Scientist: The target is an LSM domain-containing protein from Lentilactobacillus: MTTTSSQFISVLMKAFLHKQMVSVELTDSHLSGSVIGIRDSQLFLQTLDKQITKIPLDQIKSAKVL

The starting antibody Fv, numbered sequentially along each chain, is: VH: QVQLVESGGNVVQPGRSLRLSCTASGFTFSNYIMHWVRQAPDKGLEWVAIISQDSLFEFYADSVKGRFTISRDNSKDTLYLQMNSLRAEDTAVYYCAKARDGDDDVFVIDVWGQGTTVTVSS VL: DIQMTQSPSTLSASVGDRVTITCRASQSVDDELAWYQQKPGKAPKLLIYKASNLASGVPSRFSGSGSGTEFTLTISGLQPDDFATYYCQQYYGSYTFGQGTKVEIK

Folding the sequences together gives this model.
């Protein structure tokens, strides 16, 4: 759908710049990790196992700094 | 003194593409987050896009997502906006803008350029 | 998106007046609120950041206050140079401007 929950973008940008971990809420789950970037309407999140997961921005319900 | 000079504005038909450039001087370009902001004739300001210092973070207003691409070349102190699939509602003055401080005020725009005019009409 | 609503849309005032412009956010933006001044044909100029911090070179007759969802810009002792349009802008979520407040003479 849309990016009307734009408040999480500010959280993600600040976490990226300050090298903070985040938790992002998806439909039925949460993912935690370091924000590596946002490009092509996707969040690039490096999880604790060092894998980089690409998450479409429109699938993110919320984000929180840990 | 900090200076931002936009170029590339033109009159084009709907569906066409344009590339805007913004040359920066008077500060260390690579240290700062950069923005594009636009203003339609006799209208308010609309933020368009943001790019981080290392280009790893870019984000767009919903109105331009999928059509516009922000980019930068830190070796040339230049910011770009590639505008594809232009529409009449994209008609505006486009401002290049520099963030105030790279650490704590990521969205606070400090200095604006004079703008370049894009007109999309048949 | 976080909607920013300014009031009033237009304000008529005389030199020397105290004027107040209000900006309301559709959700809390903490203190991440800036104010800009724009004169016809010119680019906007930063006045206030972080709700209340005066930008470099801005006269002290300008002040900002507020947090959360409600913010004010106050001009104490309006000068001829202050007749312009003023925009608030949140930078907590996707970067959103208010619709502007035009301050006119008399």
């Amino acid at each position: 759908m849309t990016t009307t929950s734009s408040q999480f973008i500010s959280v993600l940008m600040k976490a990226f710049l300050h090298k903070q971990m985040v938790s992002v809420e998806l439909t039925d789950s949460h993912l935690s990790g370091s924000v590596i970037g946002i490009r092509d309407s996707q969040l690039f999140l490096q999880t604790l196992d060092k894998q980089i997961t690409k998450i479409p921005l429109d699938q993110i319900k919320s984000a929180k700094v840990l | 003194q900090v200076q931002l000079v936009e170029s590339g504005g033109n009159v084009v038909q709907p569906g066409r593409s344009l590339r805007l450039s913004c040359t920066a001087s008077g500060f260390t370009f690579s240290n700062y987050i950069m923005h594009w902001v636009r203003q339609a004739p006799d209208k308010g300001l609309e933020w368009v896009a943001i790019i981080s210092q290392d280009s790893l973070f870019e984000f767009y207003a919903d109105s331009v997502k999928g059509r516009f691409t922000i980019s930068r070349d830190n070796s040339k102190d230049t910011l770009y906006l590639q505008m594809n699939s232009l529409r009449a509602e994209d008609t505006a003055v486009y401002y290049c803008a520099k963030a105030r401080d790279g650490d704590d005020d990521v969205f606070v725009i400090d200095v604006w350029g004079q703008g370049t005019t894009v007109t999309v009409s048949s | 998106d976080i909607q920013m609503t300014q009031s009033p849309s237009t304000l008529s005032a005389s030199v020397g007046d105290r004027v107040t412009i209000t900006c309301r956010a559709s959700q809390s933006v903490d203190d991440e609120l800036a104010w800009y001044q724009q004169k016809p044909g010119k680019a906007p100029k930063l006045l206030i950041y972080k709700a209340s911090n005066l930008a470099s070179g801005v006269p002290s007759r300008f002040s900002g206050s507020g947090s959360g969802t409600e913010f004010t810009l106050t001009i104490s002792g309006l000068q001829p140079d202050d007749f312009a349009t003023y925009y608030c802008q949140q930078y907590y979520g996707s970067y959103t401007f208010g619709q502007g407040t035009k301050v006119e003479i008399k």

Colleague: All structures and outcomes here come from computation rather than measurement.

Scientist: The first trial changes heavy-chain leucine 56 to asparagine, in CDR-H2. What happens?

Colleague: It ranks about the same, so the parent sequence, our best so far, keeps leucine. Either residue rests against target Phe16 and forms a backbone hydrogen bond with Ile38 on a target strand. Asparagine adds a hydrogen bond to target Arg39, and light-chain Ser94 meets target Ser6, without evident benefit.

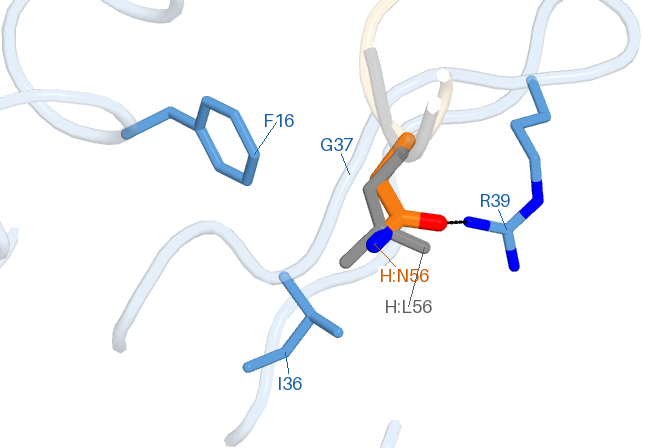
Heavy-chain leucine 56 (gray) to asparagine (orange), with target Phe16, Ile36, Gly37 and Arg39 in blue. In every panel, a dashed line is a polar contact in that particular model; some don't hold up in repeat predictions, and the text doesn't count them.

Scientist: What about heavy-chain valine 106 to glutamate in CDR-H3, with light-chain tyrosine 95 to phenylalanine in CDR-L3?

Colleague: The predicted effect is positive, and both changes enter the parent sequence. Glutamate keeps valine's contact with Leu17 on the target helix, while its longer, polar side chain adds a hydrogen bond to neighboring His18. Light-chain residue 95 has no persistent target contact in either form. The new bond is a plausible explanation, though the changes are not separated.

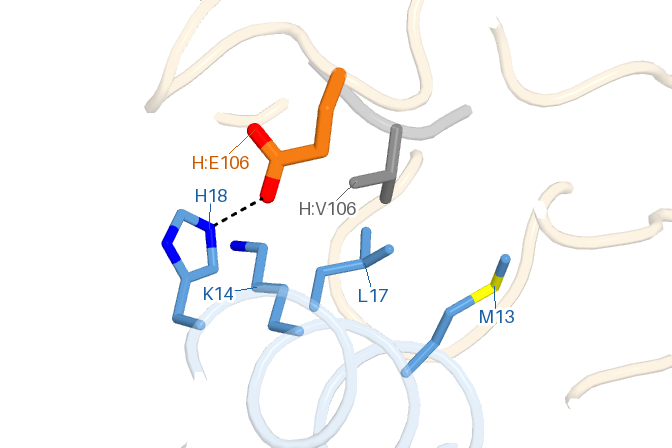
Heavy-chain valine 106 to glutamate, with target Met13, Lys14, Leu17 and His18.

Scientist: And heavy-chain glutamate 58 to methionine, in CDR-H2?

Colleague: That ranks lower, so glutamate stays. Both residues bond to target Ile38 through the backbone and lie against target Arg39. Losing a negative charge beside that arginine may be the cost, even though heavy-chain Phe59 and light-chain Asp1 gain contacts with target Ser6.

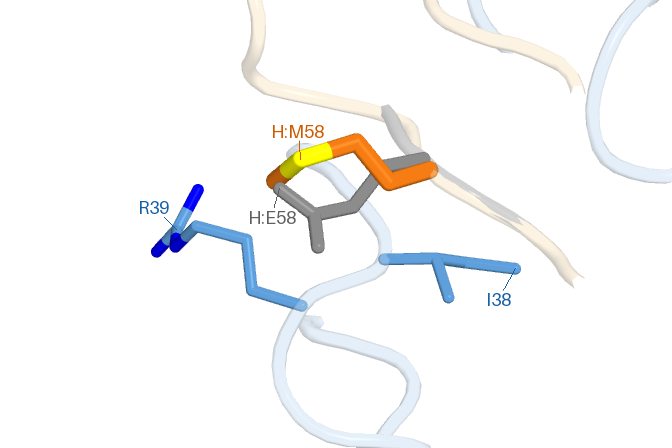
Heavy-chain glutamate 58 to methionine, beside target Ile38 and Arg39.

Scientist: How does heavy-chain phenylalanine 107 to leucine fare with light-chain tyrosine 92 to serine?

Colleague: The pair ranks higher and is carried forward. In CDR-H3, phenylalanine covers target Met13, Lys14 and Leu17, whereas leucine covers Ser10, Met13 and Lys14. In CDR-L3, tyrosine grazes target Gln7 and Ser10, and serine grazes Ser10 and Val11. Smaller side chains may let these loops settle better against the helix, but either change could be responsible.

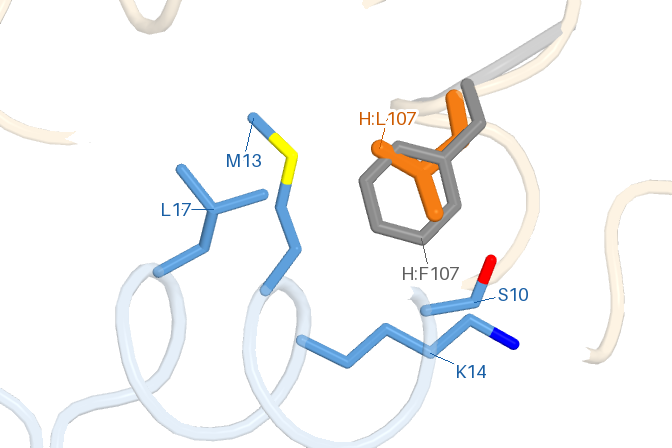
Heavy-chain phenylalanine 107 to leucine, with target Ser10, Met13, Lys14 and Leu17.

Scientist: Suppose we change heavy-chain isoleucine 50 to leucine and heavy-chain leucine 107 to phenylalanine?

Colleague: The predicted effect is negative, and neither is kept. Residue 50, in CDR-H2, touches target Met13 either way, and light-chain Phe95 now does too. Phenylalanine at 107 again trades target Ser10 for Leu17. That fits a preference for leucine there, although the altered branching at 50 could also matter.

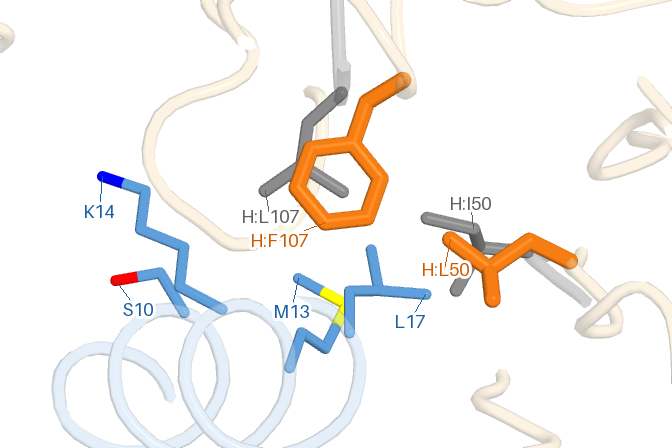
Heavy-chain leucine 107 to phenylalanine and isoleucine 50 to leucine, with target Ser10, Met13, Lys14 and Leu17.

Scientist: What does light-chain glycine 93 to valine do in CDR-L3?

Colleague: It ranks lower, so glycine remains. Glycine skims the target helix from Ser6 to Ser10, while valine presses against Gln7 and makes backbone hydrogen bonds with Ile9 and Ser10. These added contacts don't explain the decline. Perhaps a branched residue strains a loop shape that glycine adopts easily.

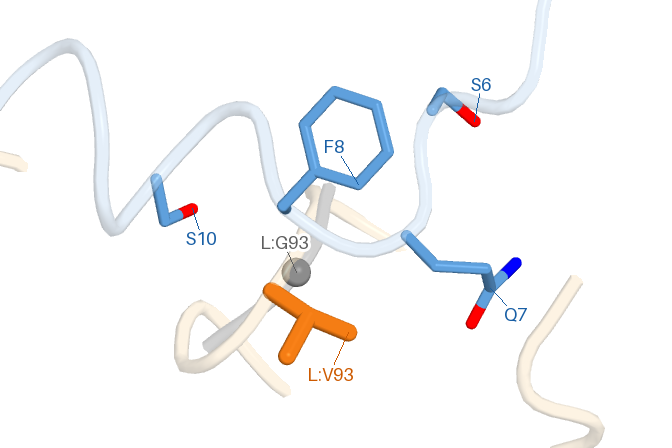
Light-chain glycine 93 to valine, with target Ser6, Gln7, Phe8 and Ser10.

Scientist: Next are heavy-chain serine 52 to arginine and phenylalanine 59 to lysine, both in CDR-H2. What follows?

Colleague: The variant ranks far lower, and both are discarded. In the parent sequence, serine sits against target Phe16, and phenylalanine against target Ile9 and Leu57. The variant cannot be placed reliably on the target, so its contacts are unknown. Long, charged side chains probably suit these hydrophobic surfaces poorly.

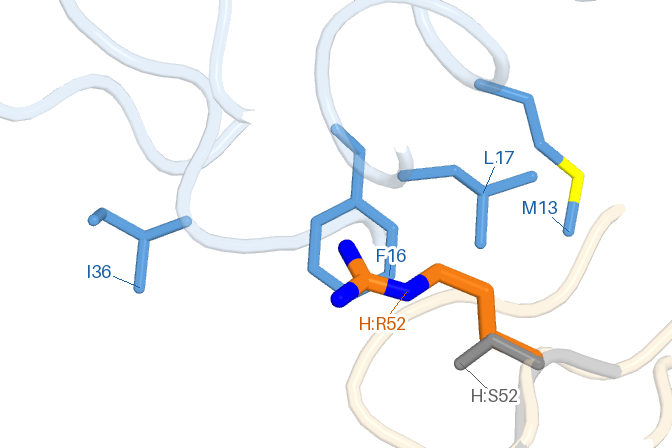
Heavy-chain serine 52 to arginine, overlaid on the parent's pose, with target Met13, Phe16, Leu17 and Ile36.

Scientist: And heavy-chain serine 52 to arginine alone?

Colleague: The predicted effect is strongly negative, so serine stays. Again no dependable arrangement emerges. Arginine alone is enough to cause a large drop, perhaps because the space beside target Phe16 cannot hold its bulk and charge. Whether lysine at heavy-chain position 59 also hurts remains open.

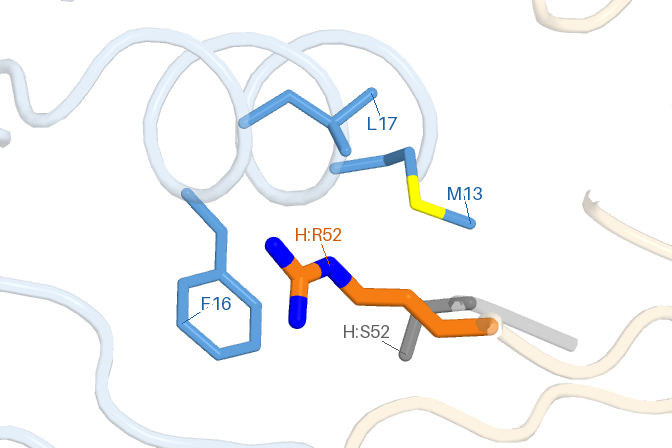
Heavy-chain serine 52 to arginine, with target Met13, Phe16 and Leu17.

Scientist: What about heavy-chain phenylalanine 57 to tyrosine with heavy-chain aspartate 103 to glutamine?

Colleague: This ranks far lower, leaving the parent sequence unchanged. The CDR-H2 phenylalanine nestles among target Ile9, Leu12, Met13, Phe16 and Ile38, between helix and strand. Tyrosine keeps most of that packing and hydrogen bonds to the backbone of Ile9 and Met13, while light-chain Gly93 gains a backbone bond to target Ser10. Still, burying a hydroxyl in an oily pocket may cost more than those bonds repay. In CDR-H3, glutamine also loses aspartate's backbone hydrogen bond to target His18, so the blame cannot be assigned.

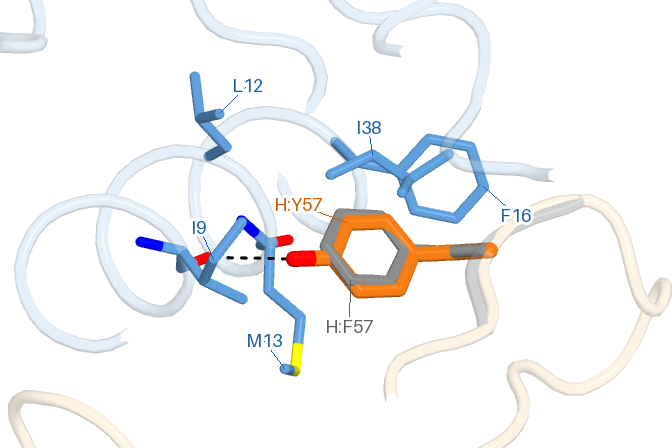
Heavy-chain phenylalanine 57 to tyrosine, among target Ile9, Leu12, Met13, Phe16 and Ile38.

Scientist: How do heavy-chain aspartate 54 to glutamate and leucine 56 to phenylalanine fare in CDR-H2?

Colleague: Together they have a negative predicted effect and are dropped. Aspartate brushes target Phe16, whereas glutamate finds no lasting partner. Phenylalanine repeats leucine's contacts with target Phe16 and Ile38, so its extra bulk gains no new partner. The contacts offer little explanation beyond that.

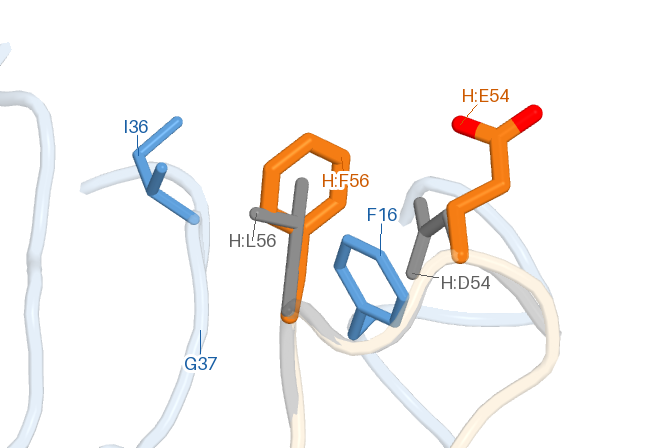
Heavy-chain leucine 56 to phenylalanine and aspartate 54 to glutamate, with target Phe16, Ile36 and Gly37.

Scientist: What does heavy-chain leucine 56 to asparagine do in the current parent sequence?

Colleague: The predicted effect is neutral, and leucine is retained. The contact with target Phe16 and the backbone bond to target Ile38 both persist. A backbone bond needs no particular side chain, which may explain why a polar residue of similar size is tolerated.

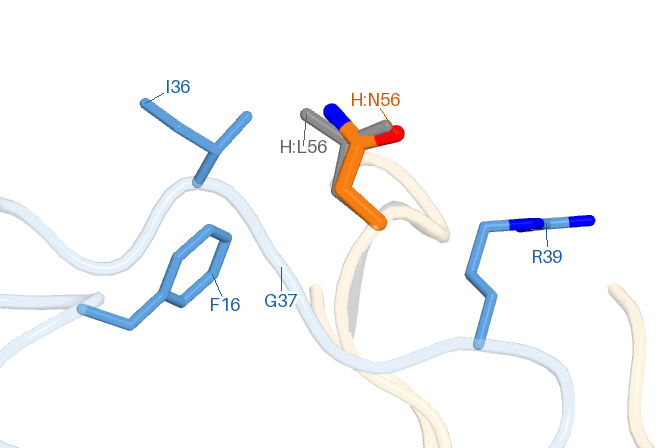
Heavy-chain leucine 56 to asparagine, with target Phe16, Ile36, Gly37 and Arg39.

Scientist: And heavy-chain isoleucine 33 to valine, in CDR-H1?

Colleague: Valine ranks higher and joins the parent sequence. Though a carbon smaller, it still meets target Met13 and Leu17. Elsewhere, heavy-chain Phe57 reaches target Val35, and light-chain Gly93 gains a backbone hydrogen bond with target Ser10. Trimming this side chain may let the surrounding interface fit more closely.

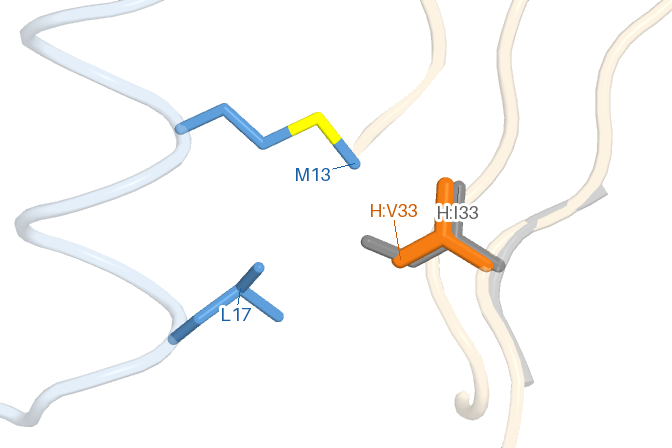
Heavy-chain isoleucine 33 to valine, beside target Met13 and Leu17.

Scientist: What happens with heavy-chain valine 108 to phenylalanine, in CDR-H3?

Colleague: Its predicted effect is negative, so valine stays. Neither residue consistently touches the target, yet heavy-chain Asp103 and Glu106 lose their hydrogen bonds to target His18, and heavy-chain Leu107 loses contact with target Ser10. Light-chain Ser92 does gain a backbone bond to that serine. The larger ring probably acts indirectly, by disturbing CDR-H3.

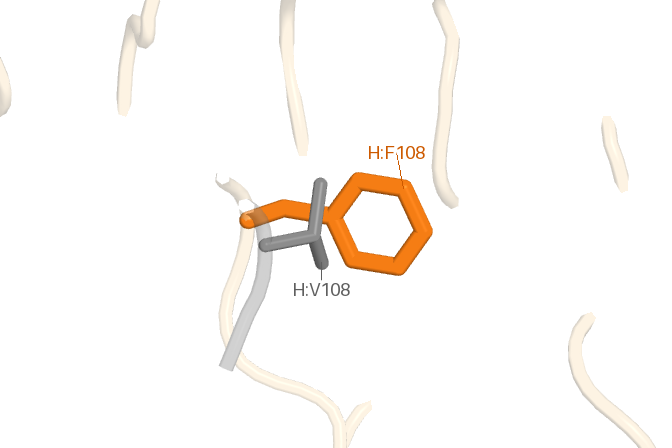
Heavy-chain valine 108 to phenylalanine, with no target residue near enough to draw.

Scientist: How about heavy-chain serine 55 to glycine with light-chain glycine 93 to alanine?

Colleague: The combination ranks lower and is set aside. In CDR-H2, glycine turns a faint contact with target Arg39 into a backbone hydrogen bond. In CDR-L3, alanine touches target Gln7 but gives up the backbone bonds with Ile9 and Ser10. Target Ser10 also loses heavy-chain Leu107, while gaining a bond from light-chain Ser94. A poorer fit along the helix may be the cause, though neither change is isolated.

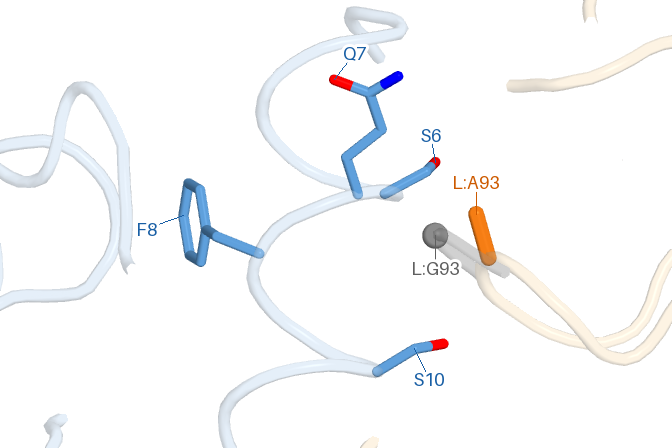
Light-chain glycine 93 to alanine, with target Ser6, Gln7, Phe8 and Ser10.

Scientist: And heavy-chain aspartate 103 to glutamate with light-chain asparagine 53 to threonine?

Colleague: The ranking is essentially unchanged, and so the parent sequence stands. Glutamate only grazes target His18, where aspartate makes a backbone hydrogen bond, suggesting that this bond is dispensable here. Light-chain residue 53, in CDR-L2, has no stable target contact before or after.

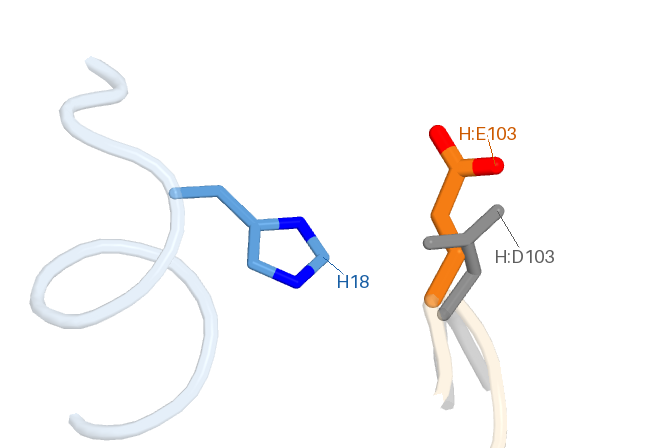
Heavy-chain aspartate 103 to glutamate, beside target His18.

Scientist: What does light-chain glycine 93 to serine give?

Colleague: A negative predicted effect, so glycine is kept. Serine preserves the backbone bonds with target Ile9 and Ser10 and adds packing and a hydrogen bond at Gln7. However, light-chain Asp1 and Ser94 lose their hydrogen bonds to target Ser6. Taken with valine and alanine, this suggests that even a small side chain alters how the loop meets the helix.

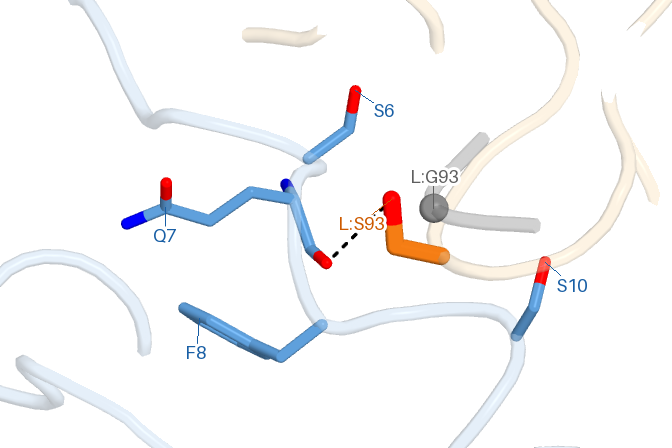
Light-chain glycine 93 to serine, with target Ser6, Gln7, Phe8 and Ser10.

Scientist: What about heavy-chain leucine 56 to phenylalanine with light-chain phenylalanine 95 to tyrosine?

Colleague: That ranks lower, and neither carries forward. Heavy-chain residue 56 keeps its contacts with target Phe16 and Ile38. Light-chain residue 95 goes from brushing target Ser10 to brushing Ile9 and Met13 as well. Heavy-chain Phe59 gains target Ser5, but hydrogen bonds vanish between heavy-chain Asp103 and target His18, and between light-chain Gly93 and target Ser10. Either enlargement might shift the fit.

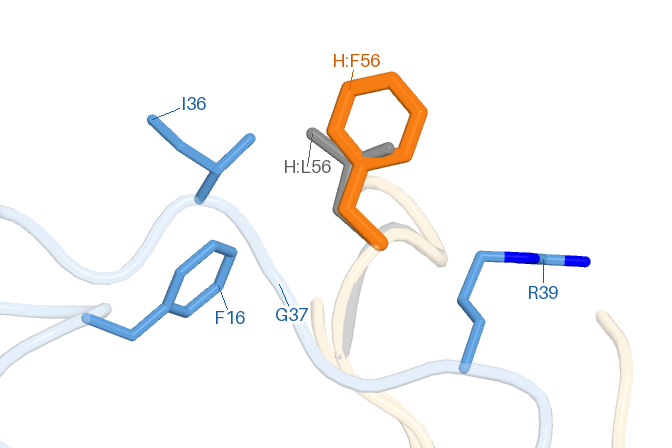
Heavy-chain leucine 56 to phenylalanine, with target Phe16, Ile36, Gly37 and Arg39.

Scientist: And heavy-chain glutamate 106 to valine with light-chain glycine 93 to serine?

Colleague: The predicted effect is negative, and the parent sequence holds. Valine retains target Leu17 but loses glutamate's packing and hydrogen bond with His18. Serine touches target Gln7 and bonds to the backbone of Ser6 and Gln7 instead of Ile9 and Ser10, while light-chain Ser94 picks up a bond to Ser10. Serine already ranks lower alone, so valine's share is uncertain.

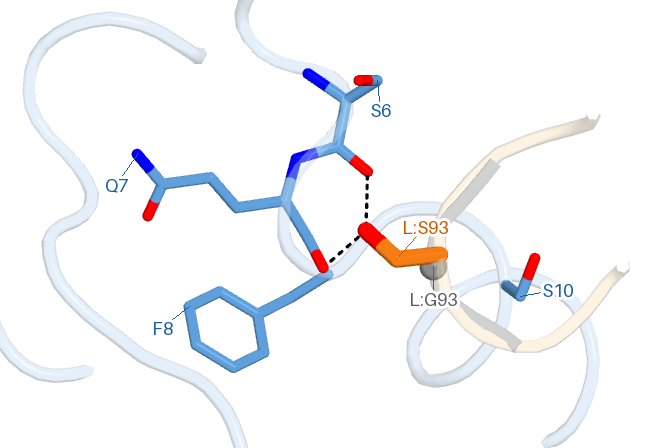
Light-chain glycine 93 to serine, beside target Ser6, Gln7, Phe8 and Ser10.

Scientist: Which design is best overall?

Colleague: The one carrying heavy-chain Val33, Glu106 and Leu107 with light-chain Ser92 and Phe95. It ranks far higher than the start, and its interface is predicted with confidence: VH: QVQLVESGGNVVQPGRSLRLSCTASGFTFSNYVMHWVRQAPDKGLEWVAIISQDSLFEFYADSVKGRFTISRDNSKDTLYLQMNSLRAEDTAVYYCAKARDGDDDELVIDVWGQGTTVTVSS VL: DIQMTQSPSTLSASVGDRVTITCRASQSVDDELAWYQQKPGKAPKLLIYKASNLASGVPSRFSGSGSGTEFTLTISGLQPDDFATYYCQQYSGSFTFGQGTKVEIK

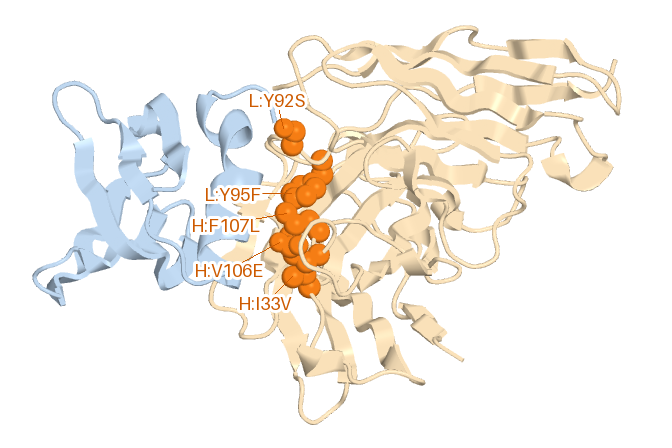
The final complex, with the target pale blue, the binder pale orange and side chains that differ from the start as orange spheres.

Scientist: So what does this target want from a binder?

Colleague: The predictions favor closely fitted hydrophobic side chains along its helix and neighboring strand. Heavy-chain Phe57 fills the pocket between them, and heavy-chain Phe59 covers target Ile9 and Leu57. Aliphatic heavy-chain Val33, Ile50 and Leu107 surround target Met13, while small heavy-chain Ser52 fits beside target Phe16.

Polar contacts frame that core. Heavy-chain residues 56 and 58 bond to the backbone of target Ile38, with leucine or asparagine acceptable at 56 and glutamate preferred at 58, beside target Arg39. Heavy-chain Glu106 reaches target His18, and light-chain Glu32 forms a salt bridge with target Lys14. The CDR-L3 backbone meets target Ser6, Ile9 and Ser10, with glycine favored at light-chain position 93.

The predictions argue against arginine at heavy-chain 52, methionine at heavy-chain 58, phenylalanine at heavy-chain 108 and side chains at light-chain 93. Tyrosine at heavy-chain 57 and phenylalanine at heavy-chain 56 are also suspect, though they appear only in paired changes. Extra contacts alone are a poor guide, since several variants gain them and still rank lower.